User: One helix of this gene transfer agent protein carries an arginine that both chains of my antibody Fv reach for. What holds the interface together?

Target: MANPYAGEVALTVDGQTYAMKLTLGVLAELEHELEAGSLVAVVERFEAGQYRTRDVLLLLKAGLRGGGWTGQIGDLAQADIEGGPIHAARAAATLLARAFALPETASGP

Starting design: VH: QVQLVQSGAEVKKPGASVKVSCKASGYTFDMLLINWMRQAPGQGLEWMGWISPFFDSATYADKFQGRVTFTLDTSISTAYMELSRLRSDDTAVYYCARMPPIPSPNDPEKWGQGTLVTVSS VL: DVVMTQSPLSLPVTLGQPASISCRSSQSLLFNDGNSYLHWYLQKPGQSPQLLIYLASKRAWGVPDRFSGSGSGTDFTLKISRVEAEDVGVYYCMQSLHDRFTFGQGTKLEIK

Predicted starting complex, target first:
Amino acid sequence: MANPYAGEVALTVDGQTYAMKLTLGVLAELEHELEAGSLVAVVERFEAGQYRTRDVLLLLKAGLRGGGWTGQIGDLAQADIEGGPIHAARAAATLLARAFALPETASGP
Amino acid sequence: QVQLVQSGAEVKKPGASVKVSCKASGYTFDMLLINWMRQAPGQGLEWMGWISPFFDSATYADKFQGRVTFTLDTSISTAYMELSRLRSDDTAVYYCARMPPIPSPNDPEKWGQGTLVTVSS
Amino acid sequence: DVVMTQSPLSLPVTLGQPASISCRSSQSLLFNDGNSYLHWYLQKPGQSPQLLIYLASKRAWGVPDRFSGSGSGTDFTLKISRVEAEDVGVYYCMQSLHDRFTFGQGTKLEIK
Repeated sequence: MANPYAGEVALTVDGQTYAMKLTLGVLAELEHELEAGSLVAVVERFEAGQYRTRDVLLLLKAGLRGGGWTGQIGDLAQADIEGGPIHAARAAATLLARAFALPETASGP
Repeated sequence: QVQLVQSGAEVKKPGASVKVSCKASGYTFDMLLINWMRQAPGQGLEWMGWISPFFDSATYADKFQGRVTFTLDTSISTAYMELSRLRSDDTAVYYCARMPPIPSPNDPEKWGQGTLVTVSS
Repeated sequence: DVVMTQSPLSLPVTLGQPASISCRSSQSLLFNDGNSYLHWYLQKPGQSPQLLIYLASKRAWGVPDRFSGSGSGTDFTLKISRVEAEDVGVYYCMQSLHDRFTFGQGTKLEIK
């Protein structure tokens, strides 16, 4: 399914499972959508435990698009995400950690 | 310092409702995941449910479904728990806790001081 | 709902001796990030519960290193290498992987 050594994170949205990843294209899109902030600021907020709801939604959208999902952020806000908002937040944090870390071992952080 | 400060003790009659508030002071963070628990005298901790601004969602334990409602007012960093149709066995200390979905040393879990609700005829 | 079963429910311990508390869940608590979402709390007499161990094995801020947690999936253990008087209280395990969080029954630790 998702390959953690490739920075992938599985997420099931409306019954369909995606291998989320932050490709260069979606990172550029994400940086554009982070109005008053930058991707560095998002990383800093996650490291400080101060990430916001919008940070989570934007990361999930970017990761899902990297995995072939074609919806919009509004569709995601209305979507049935398996595991609910707790799983969604954890998946977003995992996605970010894998995108900006050196290649991981199987045991992870 | 972040603290969760709950409203004061309440005495209620059976059939009434109670609304307990839980206000974050020293706030510099989102209300990520607010849990509500209770503990009857001499008993263990019982999870009642949680509420999150993510997707405007709340989940309630089956035992309380239909009697409990959680709300958030993020503009004043306050969560509320309302329990209706009170019974004498609802007498307990009620706790709120901010439990980050991703536990970390930089975002510690915080519990309120507890609110005693006594239900007696 | 996920059932959390603690053993023992009552734990008298001689001061300075080790103590061990078991927690078993009816379902796996392991998530895709390699963590098990199992946490340990101590509720001292007259106080709110306080987090001791998160994600099965990580000590919360300010928790002494005589406390340790282990286990993965469904079977978890909290150990105290040398029990001190301040360790008296009720210990709870709690899972937060599944939407409906659940606590164990509690283990009351007392000095003999």

Advisor: Every structure and binding outcome here is computed rather than measured. Numbering each chain sequentially, that arginine is target R90. It hydrogen-bonds to VH P101 and VL S96 and lies against VH I102, VL F31 and VL Y37. Nearby, hydrophobic side chains from both chains surround target I86. The start is our first working design.

User: VH D107, in CDR-H3, rests against target G49. Could D107I weaken the interaction?

Advisor: Yes, it likely weakens it greatly, so aspartate stays. The variant cannot be placed reliably on the target, so no contacts explain the loss. Perhaps a branched hydrophobic residue disturbs the loop's shape.

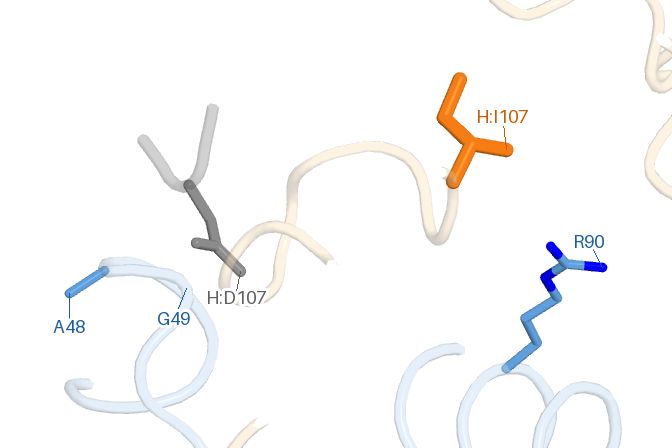
VH D107I laid onto the earlier pose near target A48, G49 and R90, with the old side chain gray, the new one orange and target residues blue. Only one of the repeated predictions is pictured each time, with dashes for its possible hydrogen bonds; the text counts only contacts that most of the models share.

User: VH L33, in CDR-H1, touches target I86. True or false: L33I makes a weaker binder.

Advisor: False; predicted binding barely shifts. Isoleucine touches target P85 as well as I86, apparently doing the same hydrophobic job. Leucine stays.

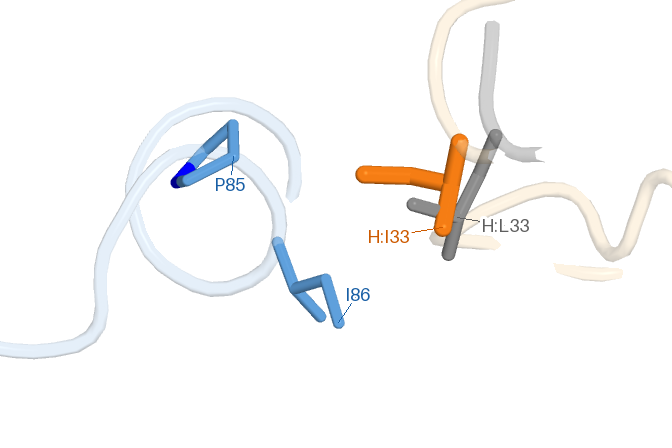
VH L33I beside target P85 and I86.

User: VH M31, in CDR-H1, has no consistent target contact. Imagine a variant differing only by M31N. How would its affinity compare?

Advisor: Predicted affinity is higher, and M31N joins the working design. Asparagine hydrogen-bonds to the backbone of target G49 and Y51 and leans on Y51. Its short amide probably suits this loop's exposed backbone. Elsewhere, VL D33 meets target T94, while VH L32 leaves target Y51.

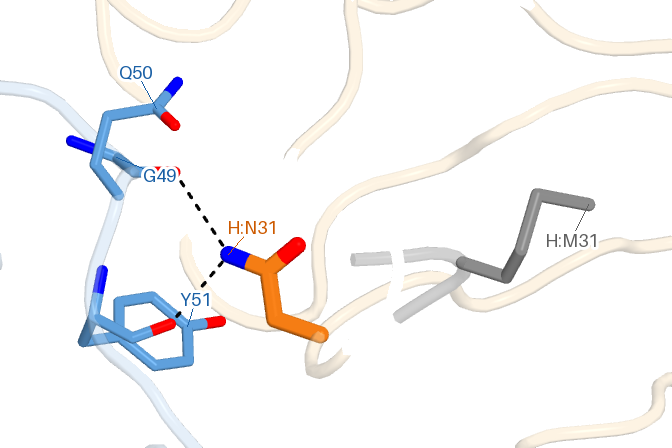
VH M31N near target G49, Q50 and Y51, with the old binder laid onto the new pose.

User: VH T28, also in CDR-H1, makes no lasting contact. Could T28D weaken the interaction?

Advisor: Unlikely; it is expected to stay similar. Aspartate finds no partner either, which probably explains the indifference. Threonine is kept.

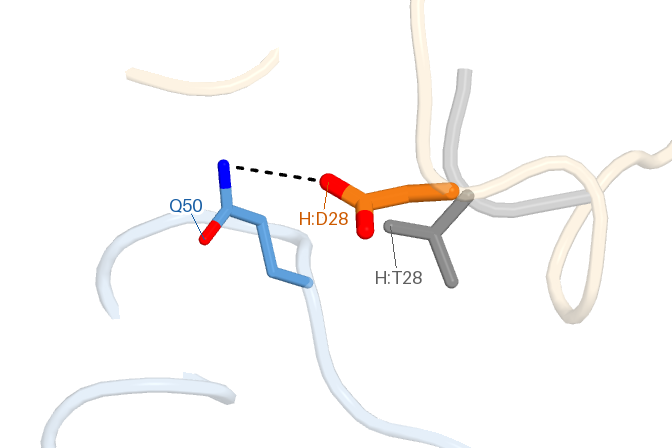
VH T28D near target Q50.

User: VH N31 now holds the target loop at G49 and Y51. True or false: N31T makes a weaker binder.

Advisor: True, it is predicted to be weaker, so asparagine stays. Threonine loses hold of the loop, and neighbouring contacts rearrange. Polarity alone seems insufficient here: the amide apparently has a reach and geometry that both threonine and methionine lack.

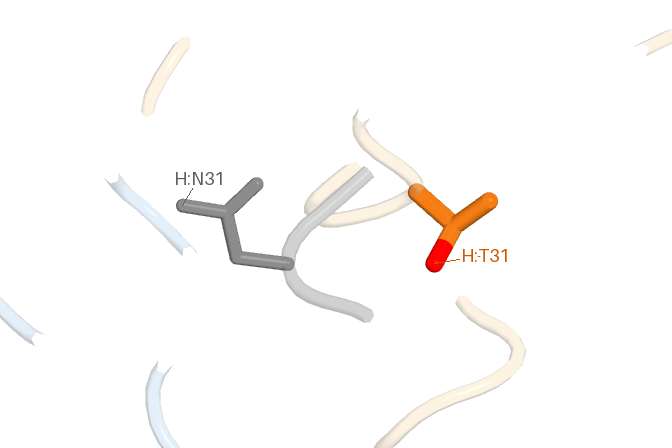
VH N31T, with the old binder laid onto the new pose and no target residue close enough to draw.

User: VH N106, in CDR-H3, hydrogen-bonds to the backbone of target E47 and touches A48. How would an N106R version compare?

Advisor: Modelled affinity is roughly unchanged, and asparagine remains. Arginine forms salt bridges with target E44 and E47 and lies along E47 and A48, but gives up the backbone bond. That loss, plus the cost of stripping water from charges, may cancel the gain.

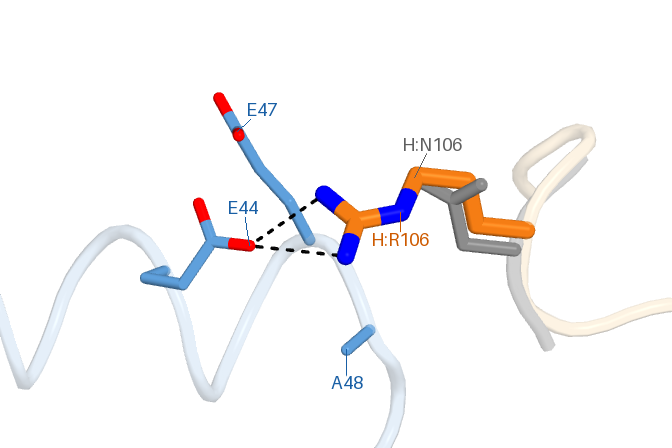
VH N106R with target E44, E47 and A48.

User: VH P101, in CDR-H3, touches target I86, and its backbone hydrogen-bonds to target R90. Could P101I weaken the interaction?

Advisor: Unlikely; it is predicted to strengthen it, and P101I is carried forward. Isoleucine keeps the same contacts, so these alone don't explain the gain. Elsewhere, VH F54 gains contact with target R52 and a backbone bond to target T53, and VH F55 reaches target I86. VH D30 loses its bonds to target T53, and VH N31 its bond to target Y51. Replacing rigid proline may let the interface settle more snugly.

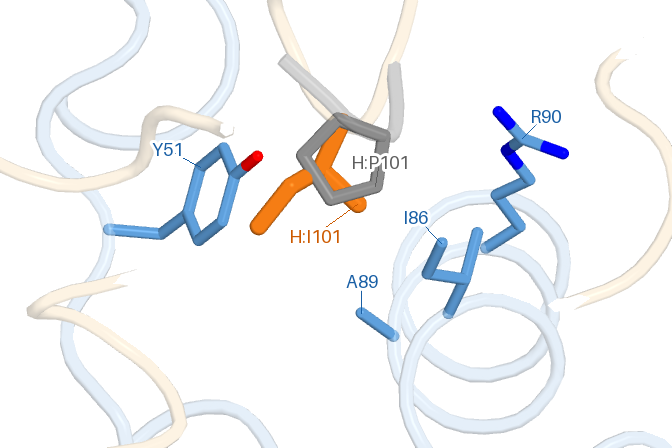
VH P101I among target Y51, I86, A89 and R90.

User: VL D99, in CDR-L3, only grazes target G83 through I86. True or false: D99F makes a weaker binder.

Advisor: True, computed binding weakens, so aspartate stays. Phenylalanine makes no stable contact. Its ring may fit poorly beside this glycine-rich turn, though the contacts give no clear cause.

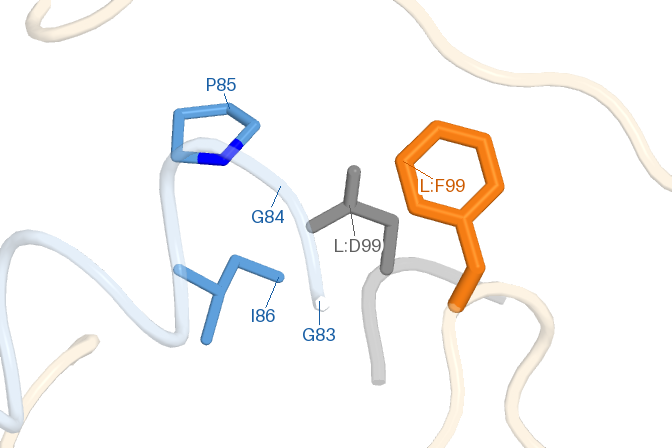
VL D99F near target G83, G84, P85 and I86.

User: VH F55, in CDR-H2, covers target P85, I86 and A89. Imagine changing only F55V. What happens to affinity?

Advisor: It is predicted to fall, and phenylalanine is retained. Valine reaches only target P85. Although VH F54 and VH I102 pick up target A89, valine is probably too small for this hydrophobic patch.

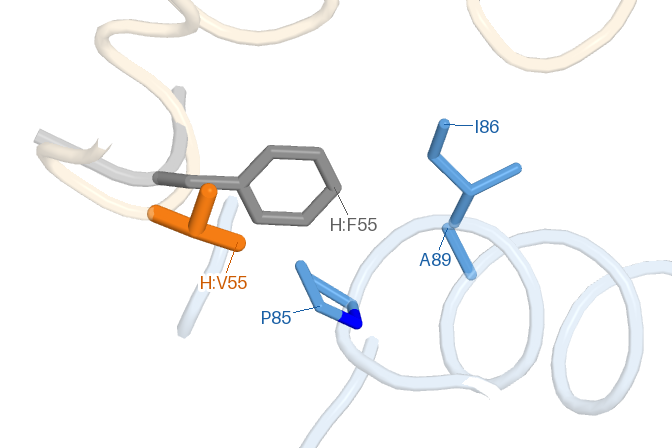
VH F55V with target P85, I86 and A89.

User: Back at VH L33, against target I86, could L33M weaken the interaction?

Advisor: Unlikely; modelled binding stays similar, and leucine remains. Methionine also touches target I86. Together with the isoleucine variant, this suggests that several medium-sized hydrophobic residues serve equally.

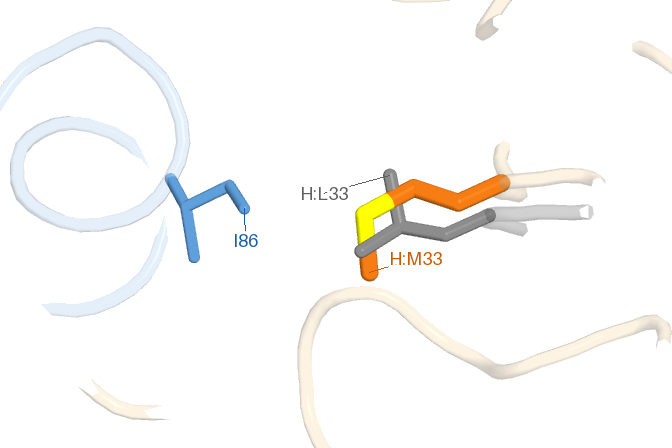
VH L33M beside target I86.

User: VL N32, in CDR-L1, hydrogen-bonds to the backbone of target A10, while its own backbone bonds to target R98. True or false: N32S makes a weaker binder.

Advisor: False; expected binding hardly moves, and the working design is unchanged. Serine keeps the bond to target R98 but loses the one to A10, which therefore seems to contribute little.

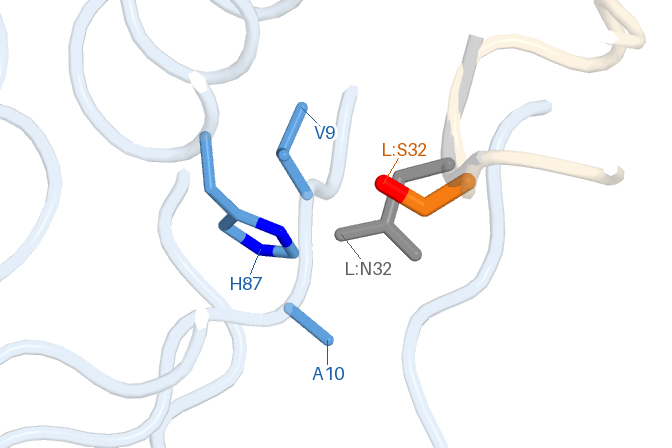
VL N32S near target V9, A10 and H87.

User: VL K58, in CDR-L2, has no regular partner on the target. How would a K58N variant compare?

Advisor: Predicted affinity is comparable, so lysine stays. Asparagine is just as unengaged, suggesting that this position lies outside the binding surface.

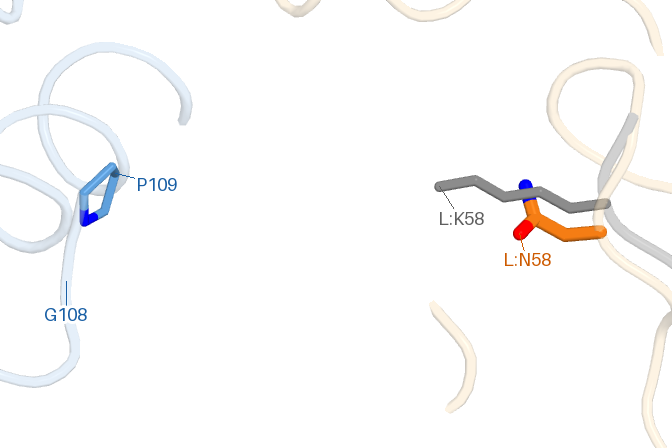
VL K58N with target G108 and P109.

User: VH F54, in CDR-H2, nestles against target Y51, R52, T53 and V56, with its backbone bonded to T53. Could F54Y weaken the interaction?

Advisor: Yes, weaker binding is predicted, and phenylalanine stays. Tyrosine still touches target T53 and V56 but loses the rest, and VH F55 slips off target A89. The added hydroxyl may be hard to bury, displacing the ring.

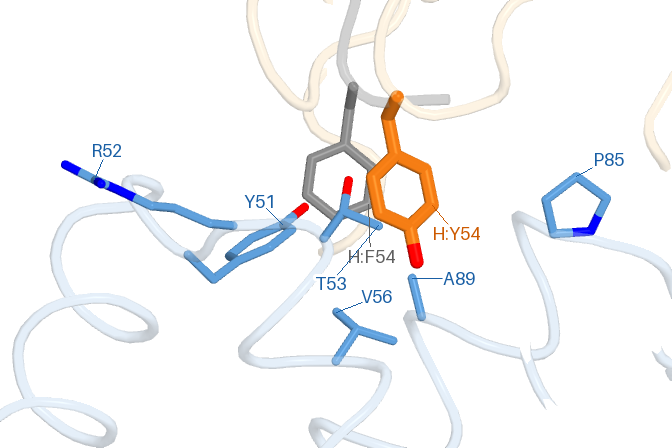
VH F54Y among target Y51, R52, T53, V56, P85 and A89.

User: VL H98, in CDR-L3, has no persistent contact. True or false: H98S makes a weaker binder.

Advisor: False; computed binding is about the same. Serine doesn't engage the target either, so little seems to depend on this side chain. Histidine is kept.

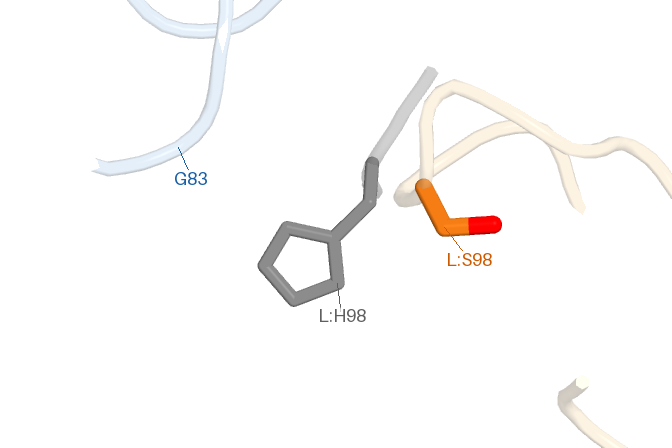
VL H98S near target G83.

User: VL N32 still bonds to target A10 and R98. Imagine N32Q as the only mutation. How would affinity compare?

Advisor: It is predicted to be higher, and N32Q enters the working design. Glutamine keeps both bonds and also presses against target V9 and A10. Since serine shed the A10 bond at little cost, the gain probably comes from the longer side chain's added packing on this strand.

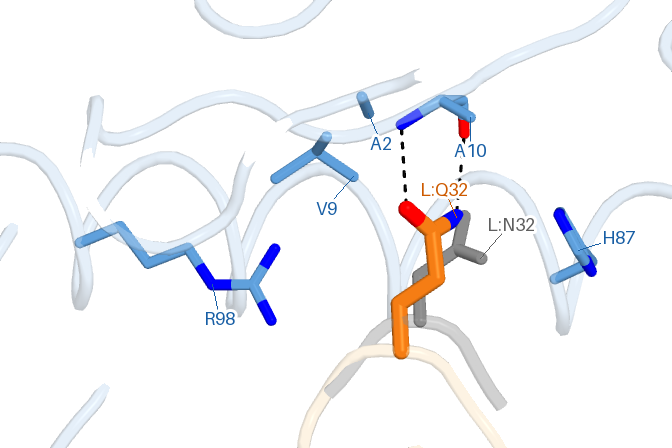
VL N32Q with target A2, V9, A10, H87 and R98.

User: Which variant ranks best overall?

Advisor: The one carrying VH M31N/P101I and VL N32Q. Its predicted binding is far better than the start's, and its interface is modelled with confidence.

Final design: VH: QVQLVQSGAEVKKPGASVKVSCKASGYTFDNLLINWMRQAPGQGLEWMGWISPFFDSATYADKFQGRVTFTLDTSISTAYMELSRLRSDDTAVYYCARMPIIPSPNDPEKWGQGTLVTVSS VL: DVVMTQSPLSLPVTLGQPASISCRSSQSLLFQDGNSYLHWYLQKPGQSPQLLIYLASKRAWGVPDRFSGSGSGTDFTLKISRVEAEDVGVYYCMQSLHDRFTFGQGTKLEIK

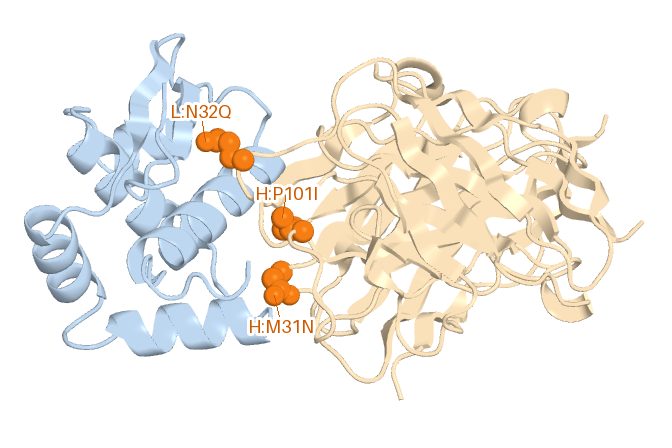
The whole final complex, with the target pale blue, the binder pale orange and the side chains that differ from the start as orange spheres.

User: What does this target want from a binder?

Advisor: The predictions favor hydrophobic cover around target I86: a medium-sized side chain at VH 33, isoleucine over proline at VH 101, and phenylalanine at VH 55, supported by VH W50 and VL F101. Target R90 takes backbone hydrogen bonds from VH I101 and VL S96 and is flanked by VL F31 and Y37, though those VL positions were never varied.

Along the target stretch from G49 to V56, they favor asparagine at VH 31, phenylalanine at VH 54 and aspartate at VH 107. At the target's V9 and A10 strand, they prefer the reach of glutamine at VL 32.

They argue most strongly against isoleucine at VH 107, and also against methionine or threonine at VH 31, tyrosine at VH 54, valine at VH 55 and phenylalanine at VL 99. New salt bridges from VH 106, or mutations at the unengaged VH 28, VL 58 and VL 98, bring no clear predicted benefit.